# Minibinder variants against a dinitrogenase cofactor biosynthesis domain

The binder covered a patch of helices and adjoining loops on a bacterial dinitrogenase iron-molybdenum cofactor biosynthesis domain-containing protein. This surface mixed nonpolar side chains with polar and charged ones.

Target sequence: MKIAVTSTGKDLDSPMDPRFGRAAYILIVDTETLAFDVLDNAENVNAFKGAGIQAASMISDRHADVLLTGFCGPNAFKTLEAAQVKVAGDVSGTVREAVAAFNDGNVNWVSEPNAEGHW

Starting binder, a helical design of 89 residues: SEEEEKEREENEKFMKMTKVRVEVFLEELKEIIKNGGKKELKRFLLSQIKIGINFFESWEKRVKDKRLKRIIKIIIKILKILYEFLKKQ

The predicted pose of the binder on its target:
Amino acid sequence: MKIAVTSTGKDLDSPMDPRFGRAAYILIVDTETLAFDVLDNAENVNAFKGAGIQAASMISDRHADVLLTGFCGPNAFKTLEAAQVKVAGDVSGTVREAVAAFNDGNVNWVSEPNAEGHW
Amino acid sequence: SEEEEKEREENEKFMKMTKVRVEVFLEELKEIIKNGGKKELKRFLLSQIKIGINFFESWEKRVKDKRLKRIIKIIIKILKILYEFLKKQ
């Protein structure tokens, strides 16, 4: 299955970026093979107030069903819901560690925006 | 059929994601009209039109319904015209 992880860098050993919408990179990771693609989110960071909405659209375009992140604002969350992308929070460490936590079932599913930054 | 269900799901995603985008656009537009100046309004509109063009171009390729594709193409054309007009202002 494909999952999206917000990242500070371009590889699996990069630290996660807890900020959905503002992260420099989003990695689309195959949870079985660990093959991954890098989405450059830099143009969306400069978006007026639509950065989260645009980032959610990019994830939907790549057919990821899950997003692992720390913080997700209300408009981004609405877009992820519309795209049928589930959000998991309270995941930290590297992208590789986050994927491992997901594979072990050690994630907290988010049912509403967590604008207050529970990293 | 399975193919018909997948097409319906894709159309539903497009419609729901478009709805969220419009709702947020209207909320932000209202705030800028209330509190912003002409420069901020122009910058906002240009940014939103550019983002919208990208969104609709992506979905034009994803949807299978020919009528929906045609509607999306018209929207893209209108947005591109509006972008060039506003950029000249």

The binder's first helix ran from target Ala82, Ala83 and Gln84 past Ile53 and Asn75 to Lys49. Its second helix reached from target Phe48 past Gln54 to Ser60 and Asp61. All structures and binding outcomes were computed, not measured. Each mutant was made from the baseline, meaning the best design up to that point, and compared with it.

1. R43V replaced an arginine on the binder's second helix that rested against target Phe48. With this edit, predicted binding was about level with the baseline, and the starting design stayed in place. Val43 made no steady contact, and binder Phe44 also lost touch with Phe48, which suggested that these contacts with the loop contributed little.

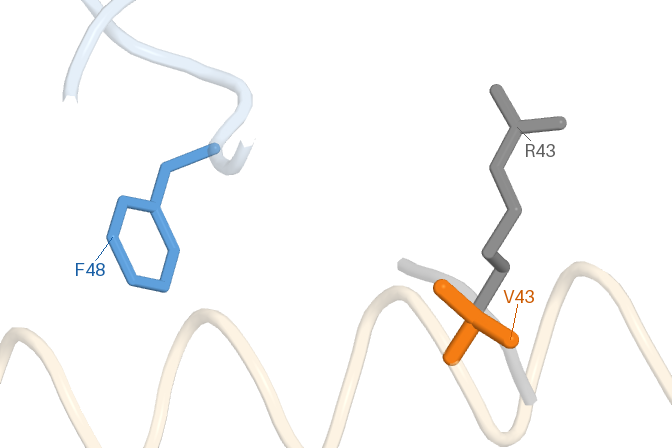
R43V is shown near target Phe48, with the old side chain in gray, the new one in orange and the target's residues in blue. The close-ups each come from a single predicted structure, whose polar contacts are dashed; some don't hold up in repeat predictions, and the text doesn't count them.

2. V20E put a glutamate on the first helix, where valine had packed against target Lys78. Against the baseline, it likely lost on binding by a wide margin and was set aside. The mutant could not be placed on the target with confidence, so its contacts were unknown. Although glutamate can pair with lysine, this site may have needed a nonpolar group against the hydrocarbon part of the lysine side chain.

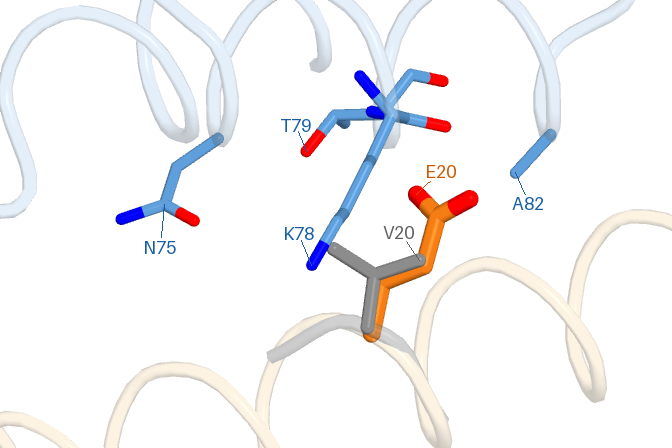
V20E is overlaid on the baseline pose, with target Asn75, Lys78, Thr79 and Ala82.

3. K13I+V20W+I51Q+R62K altered both contacting helices. Binder Lys13 had lain against target Ala83 and Gln84, Val20 against Lys78 and Ile51 against Gln54, while Arg62 had hydrogen-bonded to Ser60 and formed a salt bridge with Asp61. Carrying these edits, the binder was expected to attach far less firmly, and the set was dropped. No reliable arrangement of the complex emerged. Crowding by tryptophan and the loss of arginine's hydrogen bonds were both plausible causes, but the effects could not be separated.

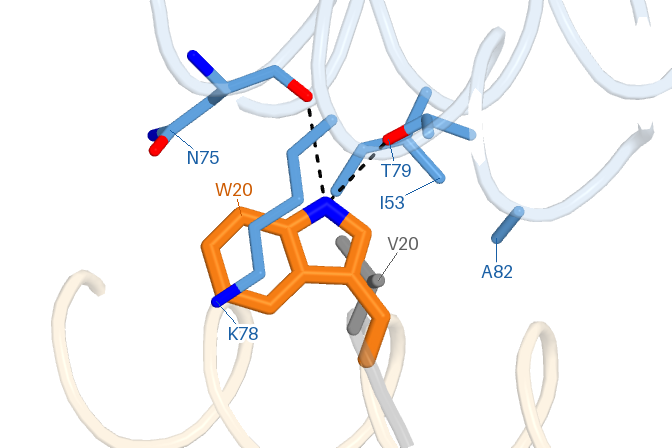
V20W is shown with target Ile53, Asn75, Lys78, Thr79 and Ala82.

4. M17I changed a first-helix methionine that nestled among target Ser57, Ser60, Ala82 and Ala83. Computed binding fell far below the baseline, which was retained. The mutant's position on the target was uncertain. Both residues are nonpolar and similar in size, so shape probably mattered: the flexible, unbranched methionine could reach between small target side chains where isoleucine, branched near the backbone, might not.

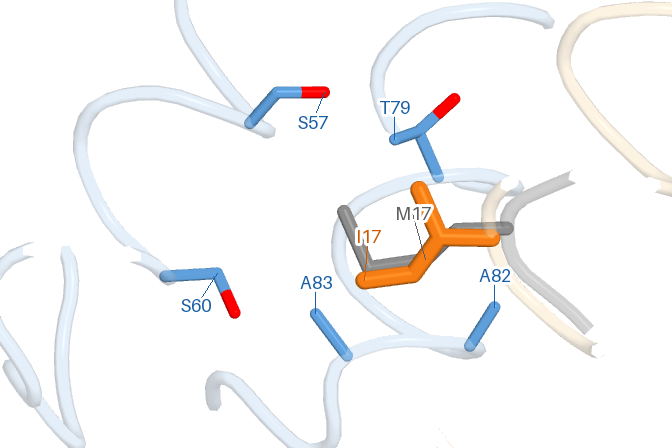
M17I is shown among target Ser57, Ser60, Thr79, Ala82 and Ala83.

5. V24I added one carbon to a first-helix side chain that touched target Ile53 and Asn75. It likely won on binding and became the baseline. Ile24 kept both partners, and binder Glu28 gained a hydrogen bond to Asn75. Meanwhile, binder Met17 lost contact with target Ser57, and binder Arg21 lost its hydrogen bonds to Gln54 and Ser57. Fuller packing against Ile53, perhaps helped by the new hydrogen bond, appeared to outweigh those losses.

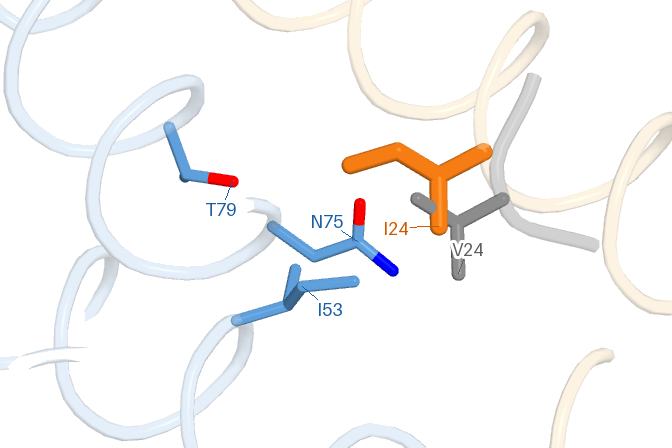
V24I is shown with target Ile53, Asn75 and Thr79.

6. R21I replaced the first-helix arginine that now only grazed target Ile53. Carrying this edit, the binder was predicted to attach more firmly, and it was kept alongside V24I. Ile21 packed against Ile53, although binder Lys16 and Ile51 lost their respective contacts with target Ala82 and Gln54. The likely benefit came from trading a charge that had no steady partner for a compact nonpolar group beside a nonpolar target residue.

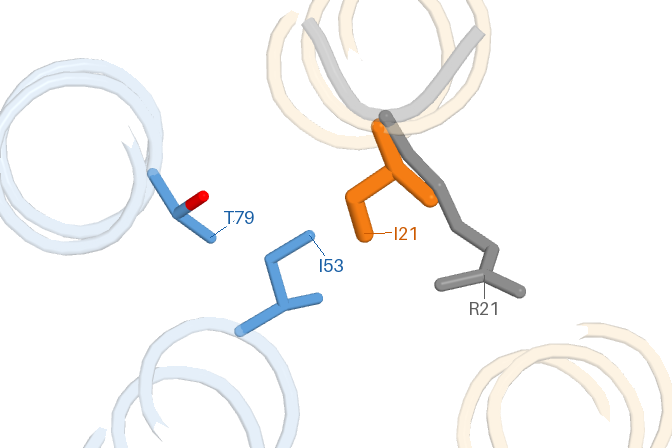
R21I is shown with target Ile53 and Thr79.

7. K13I+I32A+S58G+K66E spanned three helices. Binder Lys13 had contacted target Ala83 and Gln84, Ile32 had brushed Phe48 and Lys49, and Ser58 had hydrogen-bonded to Asp61. Lys66, on the third helix, had no steady partner. Modelled binding rose over the baseline, and all four edits were carried forward. Ile13 lay against Ala83 and Gln84, Gly58 scarcely reached Asp61, and Ala32 and Glu66 made no lasting contact. Binder Asn54 gained packing and a hydrogen bond with target Gln54. Isoleucine may have suited the nonpolar Ala83 better than lysine did, but no edit could be credited individually.

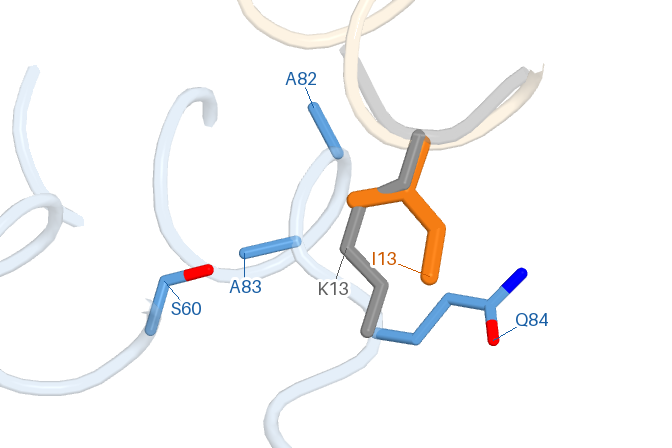
K13I is shown with target Ser60, Ala82, Ala83 and Gln84.

8. E28Y replaced a first-helix glutamate that formed a salt bridge with target Lys49. Against the baseline, it likely tied on binding and was not adopted. Tyr28 lay along Lys49 and hydrogen-bonded to target Asn75, while binder Glu31 took over the salt bridge. Binder Arg62 gained contact with target His63, and binder Arg43 and Phe44 lost theirs with Phe48. These gains and losses apparently cancelled.

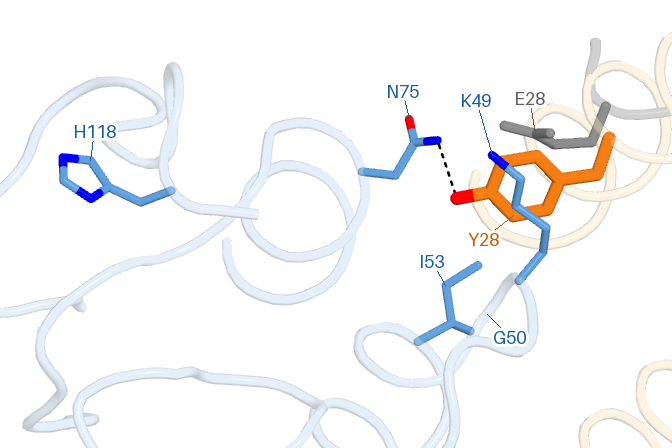
E28Y is shown with target Lys49, Gly50, Ile53, Asn75 and His118.

9. E40D+R43F+F44Y+R62A altered the second helix. Binder Glu40 had grazed target Phe48, Arg43 and Phe44 had packed against it, and Phe44 had also met Lys49. Binder Arg62 had bonded to target Ser60 and Asp61. With these edits, the binder was expected to hold much less firmly, and the baseline stood. Of the new residues, only Tyr44 kept even a faint contact, with Lys49. Since Phe48 contacts had seemed dispensable in mutants 1 and 8, removal of Arg62 was the leading suspect, though it was not isolated.

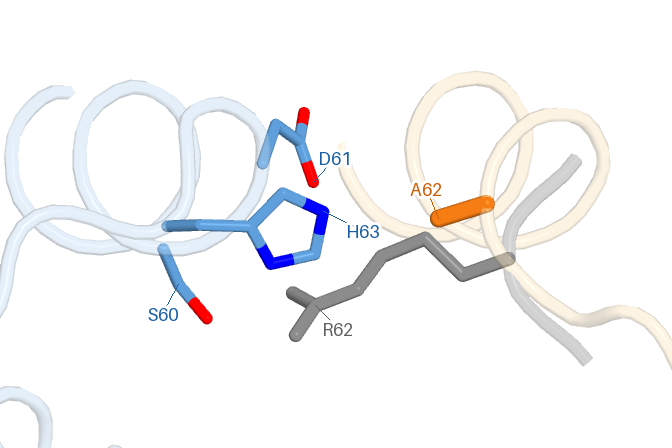
R62A is shown with target Ser60, Asp61 and His63.

10. S47D introduced a negative charge on the second helix, where serine had lightly touched target Phe48 and Lys49. Predicted binding was essentially flat, and the baseline was unchanged. Asp47 only skimmed Phe48 and formed no salt bridge with Lys49. An opposite charge nearby was apparently not enough without the geometry for pairing.

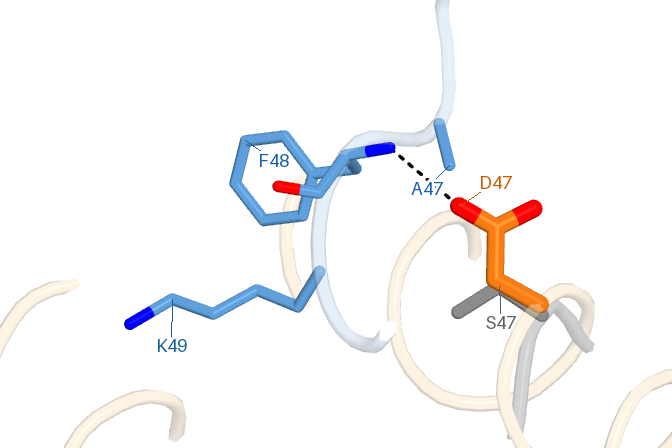
S47D is shown beside target Ala47, Phe48 and Lys49.

11. N54Y replaced the second-helix asparagine that packed against and hydrogen-bonded to target Gln54. It likely matched the baseline on binding and was not kept. Binder Tyr54 spread over target Gln54, Ser57 and Met58, but the hydrogen bond disappeared, as did the salt bridge from binder Arg62 to target Asp61. The broader packing may only have repaid the lost polar interactions.

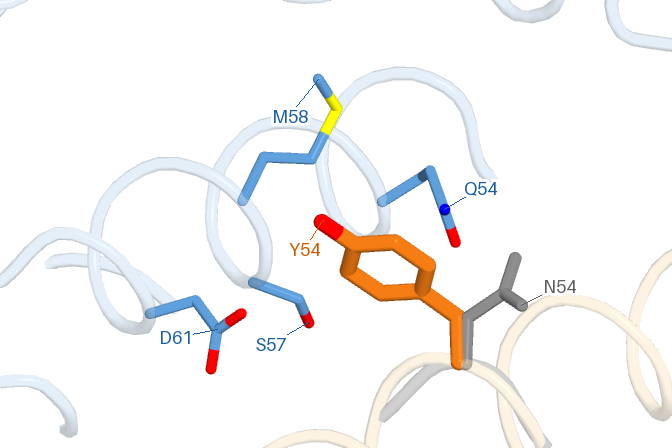
N54Y is shown with target Gln54, Ser57, Met58 and Asp61.

12. E10Q+I13Q+K16I+G58Y changed one end of the interface. Binder Ile13 had rested on target Ala83 and Gln84, while binder Glu10, Lys16 and Gly58 had made glancing contact with His63, Ala82 and Asp61, respectively. Carrying these edits, the binder was predicted to attach far more weakly, and none was retained. The complex was too uncertain for contacts to be assigned. Lost charge at position 10, added polarity at 13 or added bulk at 58 could each have contributed.

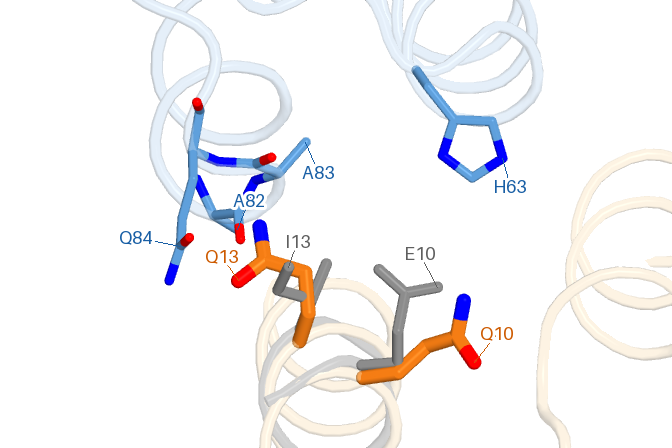
I13Q and E10Q are overlaid on the baseline pose, with target His63, Ala82, Ala83 and Gln84.

13. I24Q+E40F+N54Y+R62T changed residues across the site. Binder Ile24 had packed against target Ile53 and Asn75, Glu40 had brushed Phe48, Asn54 had bonded to Gln54, and Arg62 had engaged Ser60 and Asp61. Computed binding dropped steeply relative to the baseline, and the mutant was discarded. No dependable binding orientation was found. N54Y alone had been neutral, so suspicion fell mainly on the loss of nonpolar packing at position 24 and of arginine's reach at 62.

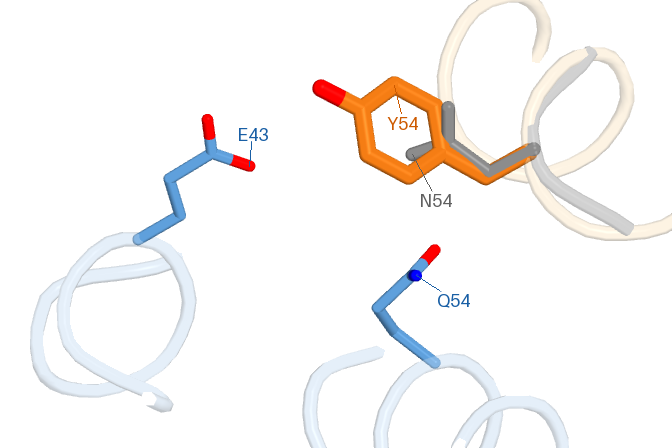
N54Y is shown with target Glu43 and Gln54, with the mutant overlaid on the baseline pose.

14. E28I exchanged the binder glutamate paired with target Lys49 for a nonpolar residue. Against the baseline, it likely lost on binding and was not adopted. Ile28 packed against Lys49, and binder Arg62 gained contact with target His63. Unlike in mutant 8, no new hydrogen bond or substitute salt bridge appeared, suggesting that packing alone could not replace a polar link here.

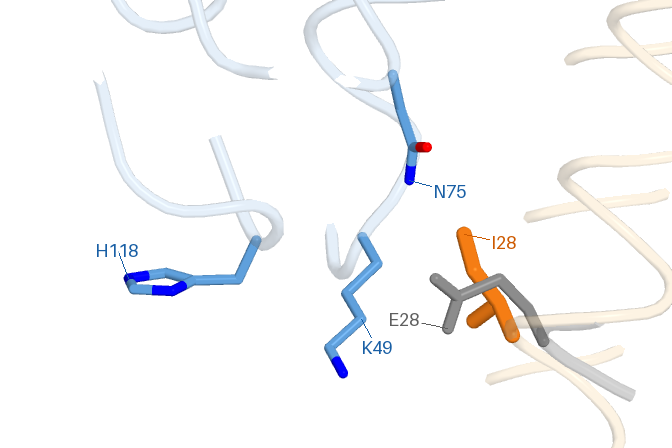
E28I is shown with target Lys49, Asn75 and His118.

15. E10D+V20A+R43M+R62L shortened four binder side chains. Glu10 had grazed target His63, Val20 had contacted Lys78 and Ala82, Arg43 had rested on Phe48, and Arg62 had bonded to Ser60 and Asp61. The edited binder was expected to attach much less firmly, and the baseline remained. Asp10 and Met43 preserved the earlier contacts, but Ala20 reached only Lys78, and Leu62 merely leaned on Asp61. Binder Ile21 lost target Thr79, while target Lys78 gained a salt bridge from Glu23 and packing from Ile24. These additions probably could not offset the thinner packing at position 20 and the missing polar bonds at 62.

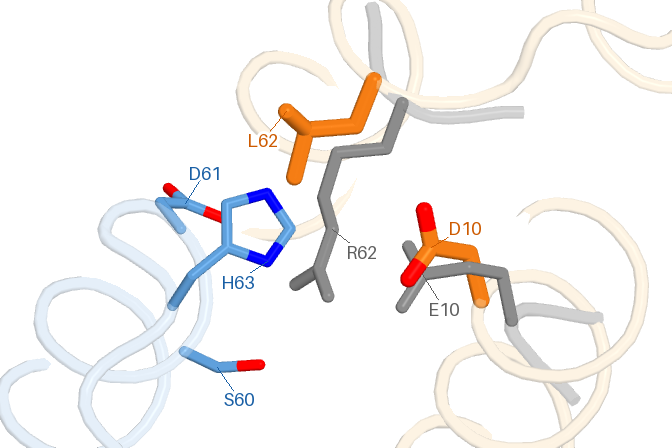
R62L and E10D are shown with target Ser60, Asp61 and His63.

16. E10F placed an aromatic ring on the first helix, where glutamate had only just reached target His63. Modelled binding fell far below the baseline, and the edit was rejected. Phe10 made the same marginal contact, so the contacts did not explain the loss.

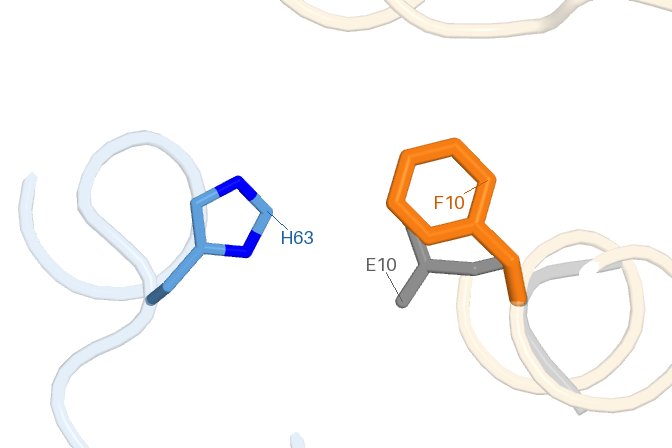
E10F is shown beside target His63.

17. N54H substituted histidine for the binder asparagine that touched and hydrogen-bonded to target Gln54. It likely tied with the baseline on binding and was not carried forward. His54 preserved both interactions, and binder Ser47 gained a hydrogen bond to the backbone of target Lys49. The polar ring seemed to do much the same job as the amide.

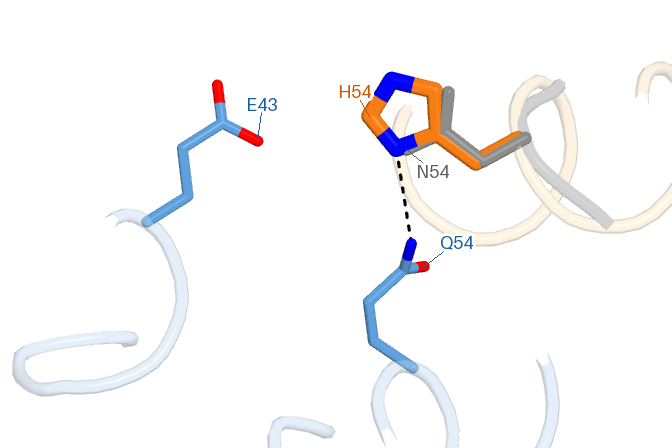
N54H is shown with target Glu43 and Gln54.

The best design overall was mutant 7, which differed from the start by K13I+R21I+V24I+I32A+S58G+K66E. It ranked far above the starting design in predicted binding, and its interface was modelled with confidence.

Final sequence: SEEEEKEREENEIFMKMTKVIVEIFLEELKEAIKNGGKKELKRFLLSQIKIGINFFEGWEKRVKDERLKRIIKIIIKILKILYEFLKKQ

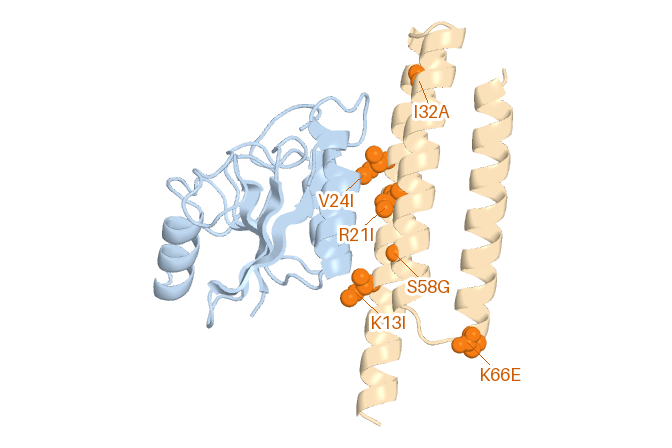
The final complex is shown with the target in pale blue, the binder in pale orange and the side chains that differ from the start as orange spheres.

For this target, the predictions favored a nonpolar stripe along the binder's first helix. Isoleucines at positions 21 and 24, both against target Ile53, each helped as single edits. Binder Met17 suited the site by target Ser60, Ala82 and Ala83, and binder Val20 suited Lys78 and Ala82. Ile13 extended the stripe, though its support came only from a combined mutant.

Around this stripe, the predictions favored polar links. Binder position 28 accepted a glutamate paired with target Lys49 or a tyrosine bonded to Asn75. Binder Arg62 engaged target Ser60 and Asp61, and every mutant lacking it ranked far lower, although each carried other edits. Binder position 54 accepted asparagine, histidine or tyrosine against target Gln54, and single edits at 43 and 47 changed little. The changes to avoid, on predicted binding, were isoleucine at 17 or 28, glutamate at 20, phenylalanine at 10 and, less certainly, a much larger or smaller residue at 20 or the removal of Arg62.